Designing a minibinder against the chaperone NapD

How does a small helical protein grip a set of beta strands where greasy side chains lie among histidines, hydroxyl groups and charges? This site on NapD from Rhodobacterales poses that problem: a binder must cover nonpolar surface without leaving buried polar groups unpaired. All structures and binding effects described here come from computation, not measurement.

Target sequence: MNICGCLIHVAPDQAEAAAQSMRGTPGVEVHAQAEDGRFVVVVEDTSDRLASEIIMDLHQIPGVISLTLTYHHFEDLAESTPHPDALSQTTSRRLTL

Starting binder, 74 residues: SNNFAFYPKDPEALRTPEGILRYGLEMARQVDDREALRNGLTFVEIMAAAYAGEEELRPLREEALRALREKLAQ

Structure prediction before any mutation:
């Protein structure tokens, strides 16, 4: 099971439309919204999609300025490599916790 | 993506406001990266404001905010 805490910042004039898109996205729960367009969001796997794939979709919502993973748990991707160049070459490795 | 990650021991805690606030406190104790701490403080500030009416969470949100702010002031 993969679950992530995300800080999402949306342009304030697009915040309500973005909030509707986020709440309509399976696997996404909006926990809090600030008046300046920042959101506390938790994303988890669905039956069809990994949390990482859902986060990629959230990046595409109109008005999203930034999305920062504040904390996360990836059961299938618990191992990380110390060398970013190695990650760009091959498929991700998976570990069970 | 892993550059921003704080790896909680209990991922089920992310499903509750209490768990999210407690993770902020754990970040203050375990994380030294200042950008990560700033993002965590913002996360907790937004959560604390949204749940300000939950009196049982007051000690935890005050402790989490204090801990993160003190860590960043160093």

The binder meets NapD through an N-terminal loop and three helices. Each round makes substitutions in the baseline, the best design so far. NapD residues are always marked as the target's; all others belong to the binder.

1. What does I46L do in helix 3, where Ile46 rests on target Ala32, Ala34, Arg38 and Val40? Predicted affinity is about the same, and the baseline stays. Leu46 keeps only target Val40, while Tyr51 alters its hydrogen bond to target His31. The similar side chain seems tolerated.

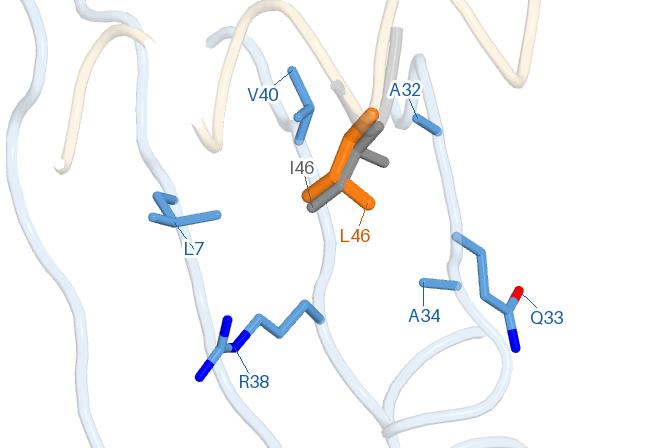
I46L beside target Ala32, Ala34, Arg38 and Val40, with the old side chain gray, the new one orange and target residues blue. The close-ups each come from a single predicted structure, whose polar contacts are dashed; the text counts only contacts that most of the models share.

2. Does Y7Q matter in the loop, where Tyr7 lies against target His72? Predicted affinity holds steady, so the substitution is not kept. Gln7 touches the same histidine, suggesting that this contact needs no aromatic ring.

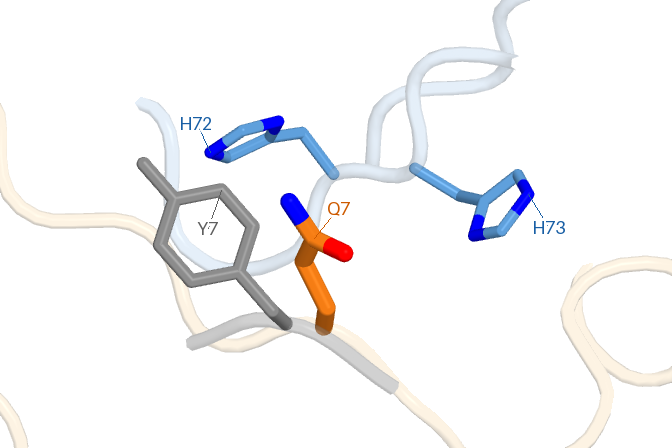
Y7Q with target His72 and His73.

3. What follows from Y7Q/I20M/Y23I, when Tyr7 touches target His72 and, in helix 2, Ile20 meets target His31 and Tyr23 meets target Tyr71? Predicted affinity increases greatly, and all three enter the baseline. Met20 now also reaches target Val42, Ile23 stays on target Tyr71, and Gln7 only grazes the surface. Ala5 gains target Leu69, and Phe6 gains a backbone hydrogen bond to target Thr70. A better-seated loop and methionine's reach may both help, but no single substitution can be credited.

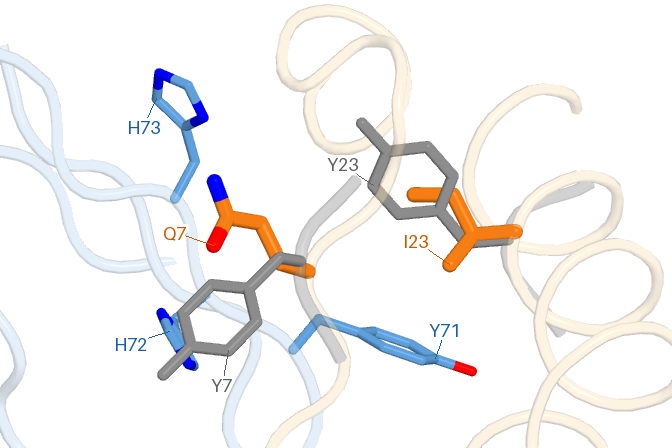
Y7Q and Y23I with target Tyr71, His72 and His73.

4. How does F6P fare, given that Phe6 pairs backbone to backbone with target Thr70 and His72 and leans on target Tyr71? Predicted affinity decreases sharply, and Phe6 stays. Pro6 makes no lasting contact, and Ala5 loses target Leu69 and His72. Losing the ring probably unseats the loop, and proline also lacks a backbone NH to donate.

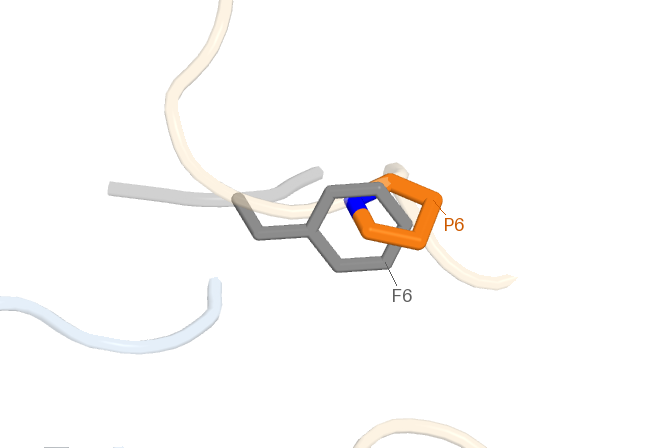
F6P, with the old binder laid onto the new pose.

5. What about E12W/L14F/F43D? In helix 1, Glu12 brushes target Met1 and Leu14 touches target Ile3 and Tyr71; in helix 3, Phe43 covers target Gly5, Cys6, Val40, Thr70 and Tyr71. Predicted affinity decreases, and the set is dropped. Trp12 finds no stable partner, Phe14 widens its contacts, and Asp43 keeps just target Val40 and Thr70, hydrogen bonding to the latter. A charge on this largely nonpolar patch may be costly, though its effect is not isolated.

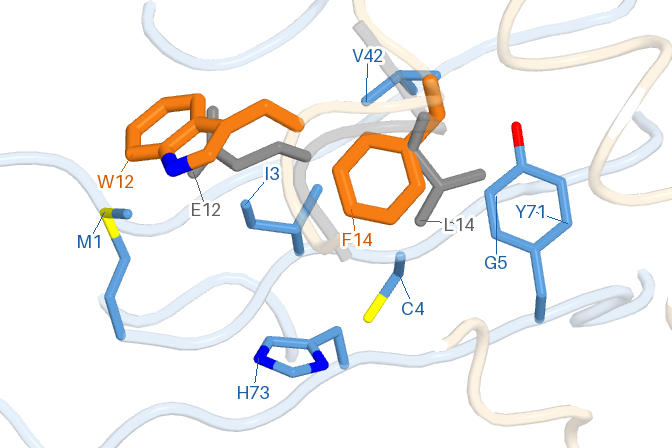
L14F and E12W with target Met1, Ile3, Val42, Tyr71 and His73.

6. How does helix 3 respond to F43H/I46Y/Y51Q, where Phe43 and Ile46 share target Val40 and Tyr51 hydrogen bonds to the backbone of target His31? Modelled affinity decreases, leaving the baseline in place. His43 hydrogen bonds to target Thr70, Tyr46 lies on target Leu7 and Arg38, and Gln51 loses steady contact. Positions 43, 46 and 47 all leave target Val40, so poorer nonpolar packing is a plausible shared cause.

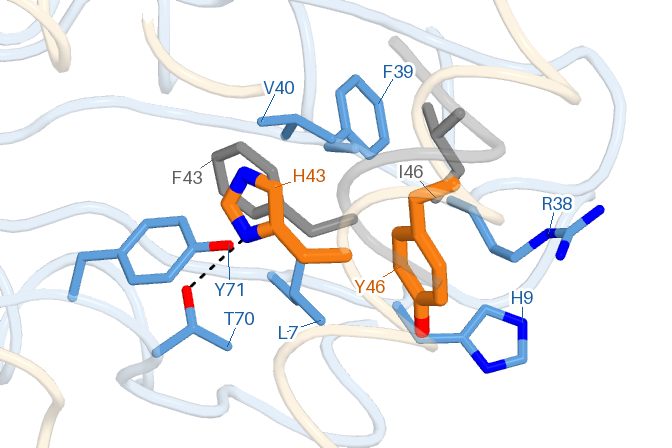
F43H and I46Y with target Leu7, Arg38, Val40, Thr70 and Tyr71.

7. What happens with A5W, where the loop's Ala5 sits against target Leu69 and His72? Predicted affinity decreases, so alanine remains. Trp5 keeps those neighbors and adds target Leu87. The contacts do not explain the loss, though bulk may strain the adjacent backbone pairing.

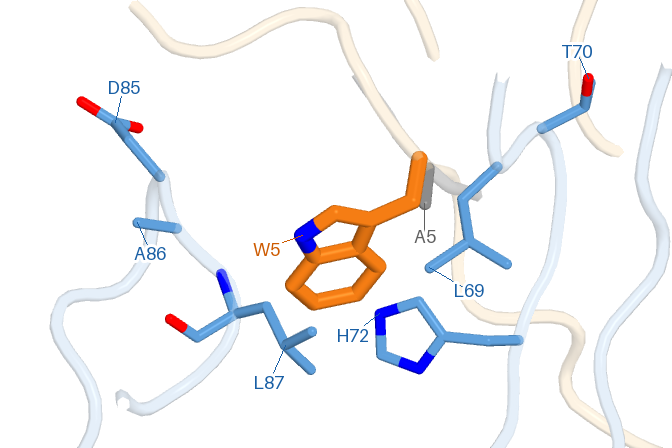
A5W with target Leu69, His72 and Leu87.

8. What does G24I bring to helix 2, where Gly24 scarcely reaches target Tyr71? It decreases predicted affinity and is set aside. Ile24 does rest on that tyrosine, but contacts shift elsewhere, and Asn39 loses target Thr68. The added bulk may disturb how the helices sit.

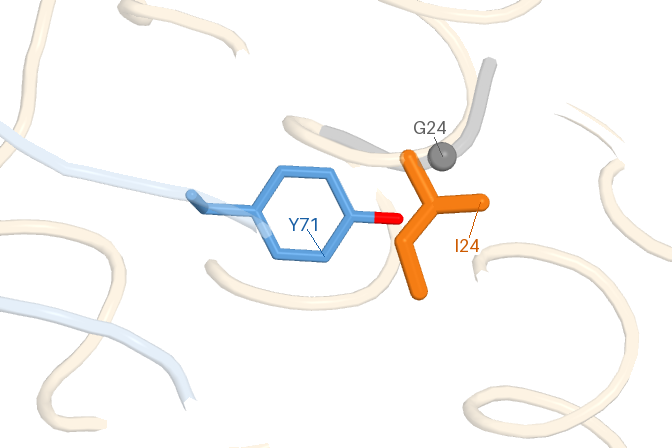
G24I with target Tyr71.

9. How does Q7T/R15M/M47F compare? Gln7 skims target His72 and His73, Arg15 in helix 1 touches target Ile3 and forms a salt bridge with target Glu44, and Met47 in helix 3 covers target His31 and Val40. The decrease in predicted affinity is large, and none is kept. Thr7 remains marginal, Met15 loses the salt bridge, Phe47 loses target Val40, and Tyr51's bond to the target backbone disappears. These losses probably add up, but their shares are unknown.

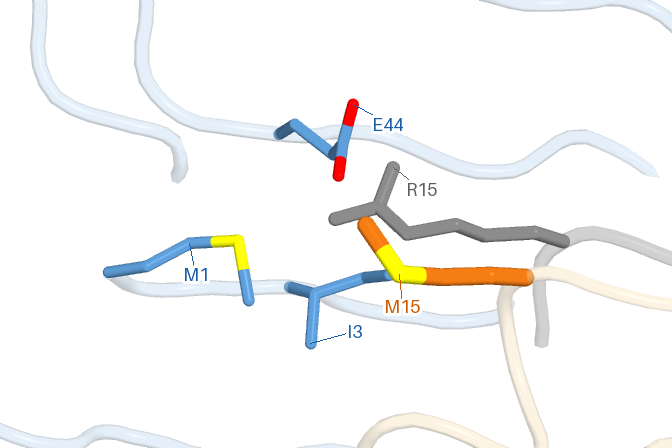
R15M with target Met1, Ile3 and Glu44.

10. What results from F6D, at the loop residue lying along target Thr70, Tyr71 and His72? Predicted affinity decreases steeply, and the baseline stands. The binder shifts, Asp6 holds no contact, and Ala5 comes off target Leu69 and His72. A small, charged group is probably a poor replacement for a ring against tyrosine.

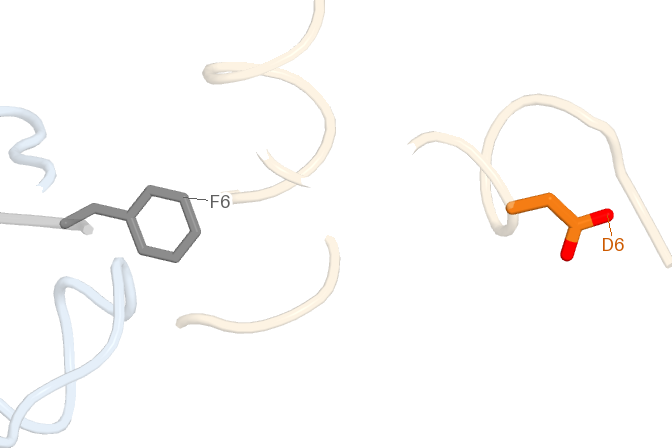
F6D, with the old binder superimposed on the new pose.

11. Does N3F make a difference near the N-terminus, where Asn3 has no regular target partner? Predicted affinity is essentially unchanged, and Asn3 stays. Phe3 meets target Leu69, Leu95 and Leu97, pairing its backbone with target Leu95. Much of this involves the target's C-terminal end, which may be too mobile to offer a useful grip.

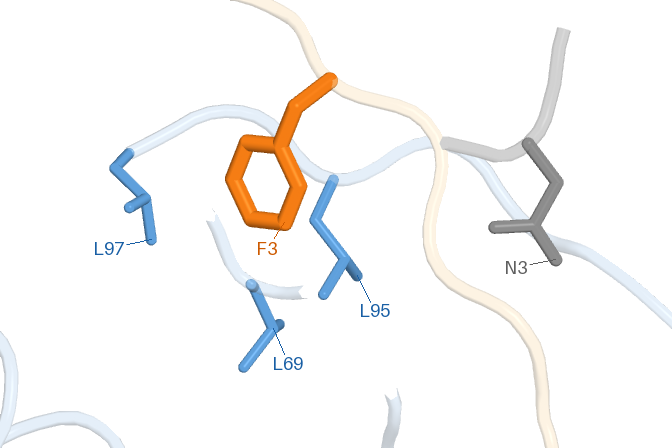
N3F with target Leu69, Leu95 and Leu97, the old binder laid onto the new pose.

12. What is the effect of F6S, replacing the ring that rests on target Tyr71? Computed affinity decreases, so Phe6 is retained. The binder shifts, and Ser6 keeps neither the packing nor the backbone bonds. Since serine has a backbone NH, the ring itself probably helps hold the pairing in place.

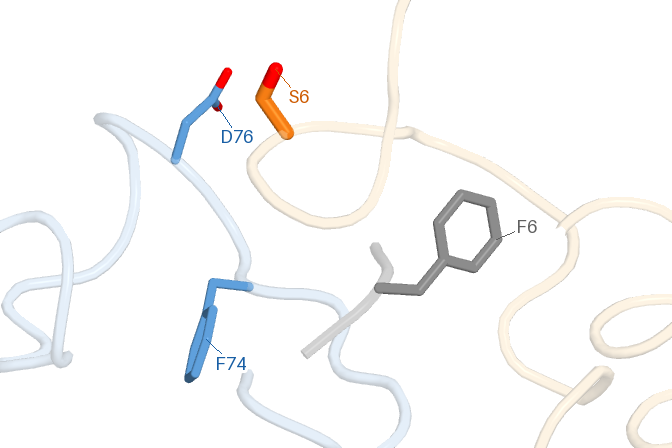
F6S with target Phe74 and Asp76, the old binder overlaid on the new pose.

13. What does F6N/R15Q/F43W do to Phe6's backbone pairing, Arg15's salt bridge and Phe43's patch around target Gly5? Predicted affinity decreases, and the baseline is unchanged. Asn6 and Gln15 make only glancing contacts, while Trp43 covers the old patch except for target Tyr71. Loss of the pairing and salt bridge could account for this, so tryptophan cannot be judged alone.

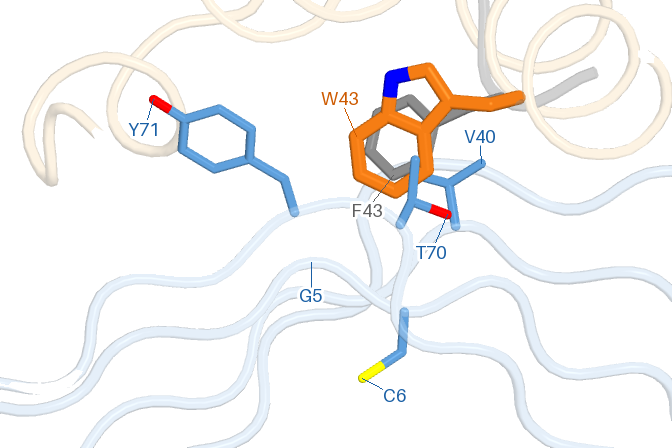
F43W with target Gly5, Cys6, Val40, Thr70 and Tyr71.

14. How does A5L suit Ala5's place beside target Leu69 and His72? Predicted affinity decreases, and leucine is not adopted. Leu5 touches the same residues, while Phe43 loses target Cys6. Together with A5W, this suggests that the position prefers a small side chain.

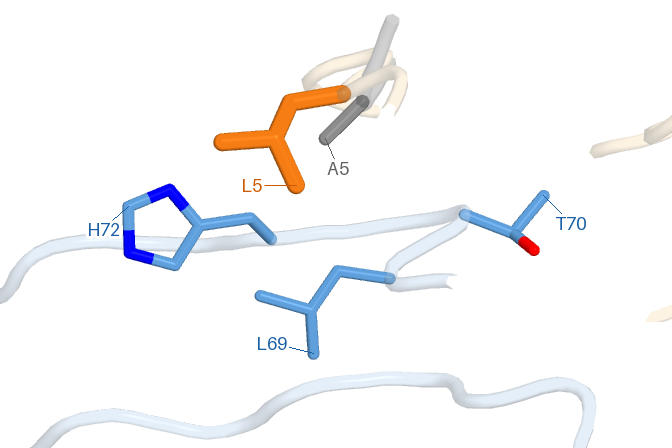
A5L with target Leu69, Thr70 and His72.

15. What does I46L do in the present baseline, with Ile46 on target Ala32, Ala34, Arg38 and Val40? Predicted affinity increases, and Leu46 is carried forward. It touches target Arg38 and Val40, Phe43 regains target Leu7, and Tyr51's hydrogen bond moves from the backbone of target His31 to its side chain. Helix 3 may settle better. Because I46L is neutral in round 1, the benefit appears to depend on the substitutions from round 3.

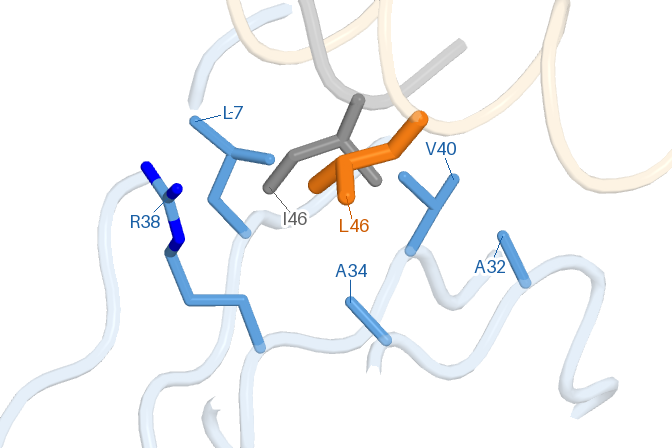
I46L with target Leu7, Ala32, Ala34, Arg38 and Val40.

16. What comes of M27H in helix 2, where Met27 only brushes target Tyr71? An increase in predicted affinity puts His27 into the baseline. It both rests against that tyrosine and hydrogen bonds to it, although Arg15 slips off target Ile3. A polar ring plausibly suits a partner that is aromatic and carries a hydroxyl.

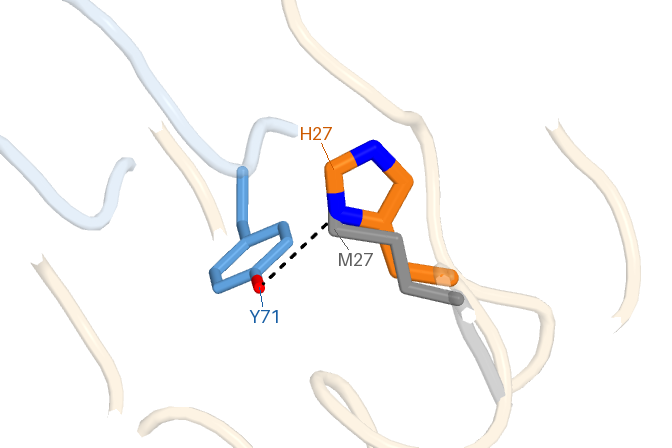
M27H with target Tyr71.

17. Does Q7N matter, now that Gln7 hydrogen bonds to target His73 in the baseline? Predicted affinity stays level, and Gln7 remains. The shorter Asn7 merely skims target His72 and His73, so that hydrogen bond seems to contribute little.

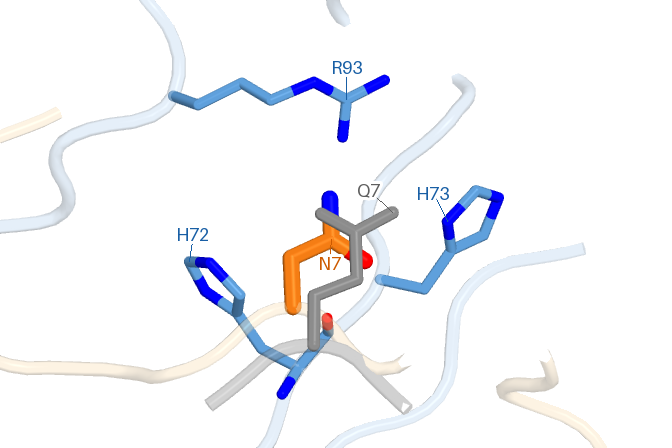
Q7N with target His72, His73 and Arg93.

18. How does P11T affect helix 1, where Pro11 rests on target His73? Predicted affinity decreases, so proline is kept. Thr11 touches the same histidine and Arg15 regains target Ile3, so the contacts offer no explanation. Proline's rigidity may help shape the start of the helix.

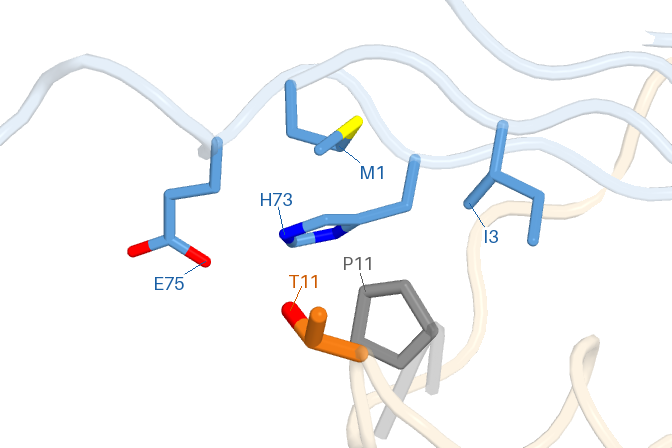
P11T with target Met1, Ile3, His73 and Glu75.

19. What happens with Q7Y, replacing the glutamine bonded to target His73? Predicted affinity decreases greatly, and Gln7 stays. Tyr7 lies on target His72, and Ala5 loses target Leu69. Given Q7N, the missing hydrogen bond is unlikely to be the whole cause. The ring may displace the loop as it now sits, a cost not evident in round 2's different background.

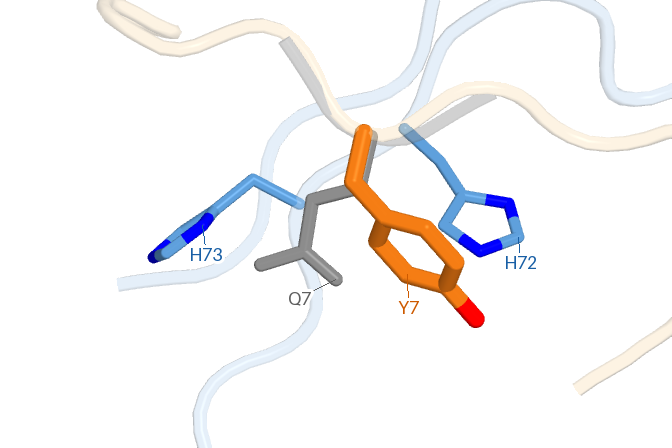
Q7Y with target His72 and His73.

The best design overall is the baseline from round 16. It carries Y7Q/I20M/Y23I/M27H/I46L, its predicted affinity is far above that of the start, and its interface is modelled with confidence.

Final sequence: SNNFAFQPKDPEALRTPEGMLRIGLEHARQVDDREALRNGLTFVELMAAAYAGEEELRPLREEALRALREKLAQ

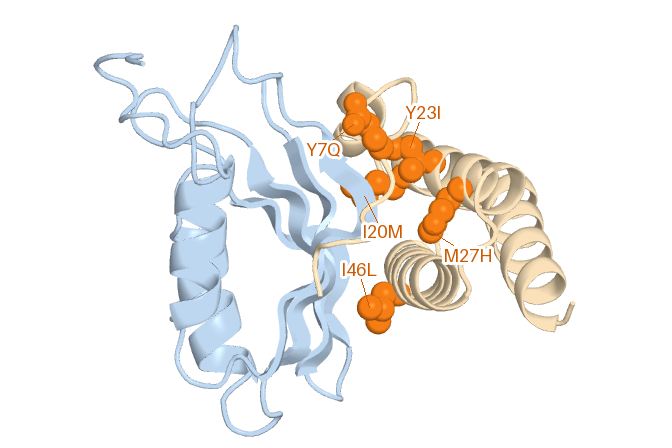
The final complex, with the target pale blue, the binder pale orange and side chains that differ from the start as orange spheres.

What does NapD want from a binder? The predictions favor a loop that pairs its backbone with target Thr70 and His72, with phenylalanine at position 6, a small residue at 5 and an amide side chain at 7. Around target Tyr71, they favor nonpolar Leu14 and Ile23 together with a hydrogen-bonding histidine at 27. Across the strands bearing target Gly5, His31, Val40 and Val42, the preferred design places hydrophobic Met20, Phe43, Leu46 and Met47. It also keeps Pro11 against target His73, Arg15 paired with target Glu44 and Tyr51 bonded to target His31. The evidence for positions 14, 15, 20, 23, 43, 47 and 51 is less direct, as they change only in combinations.

The predictions argue against losing the ring at 6 or the proline at 11, adding bulk at 5 or 24, returning tyrosine to 7 in the final setting and, more tentatively, putting polar groups at 43. Extra contacts alone do not ensure higher predicted affinity, and a substitution that is neutral in one baseline can matter in another.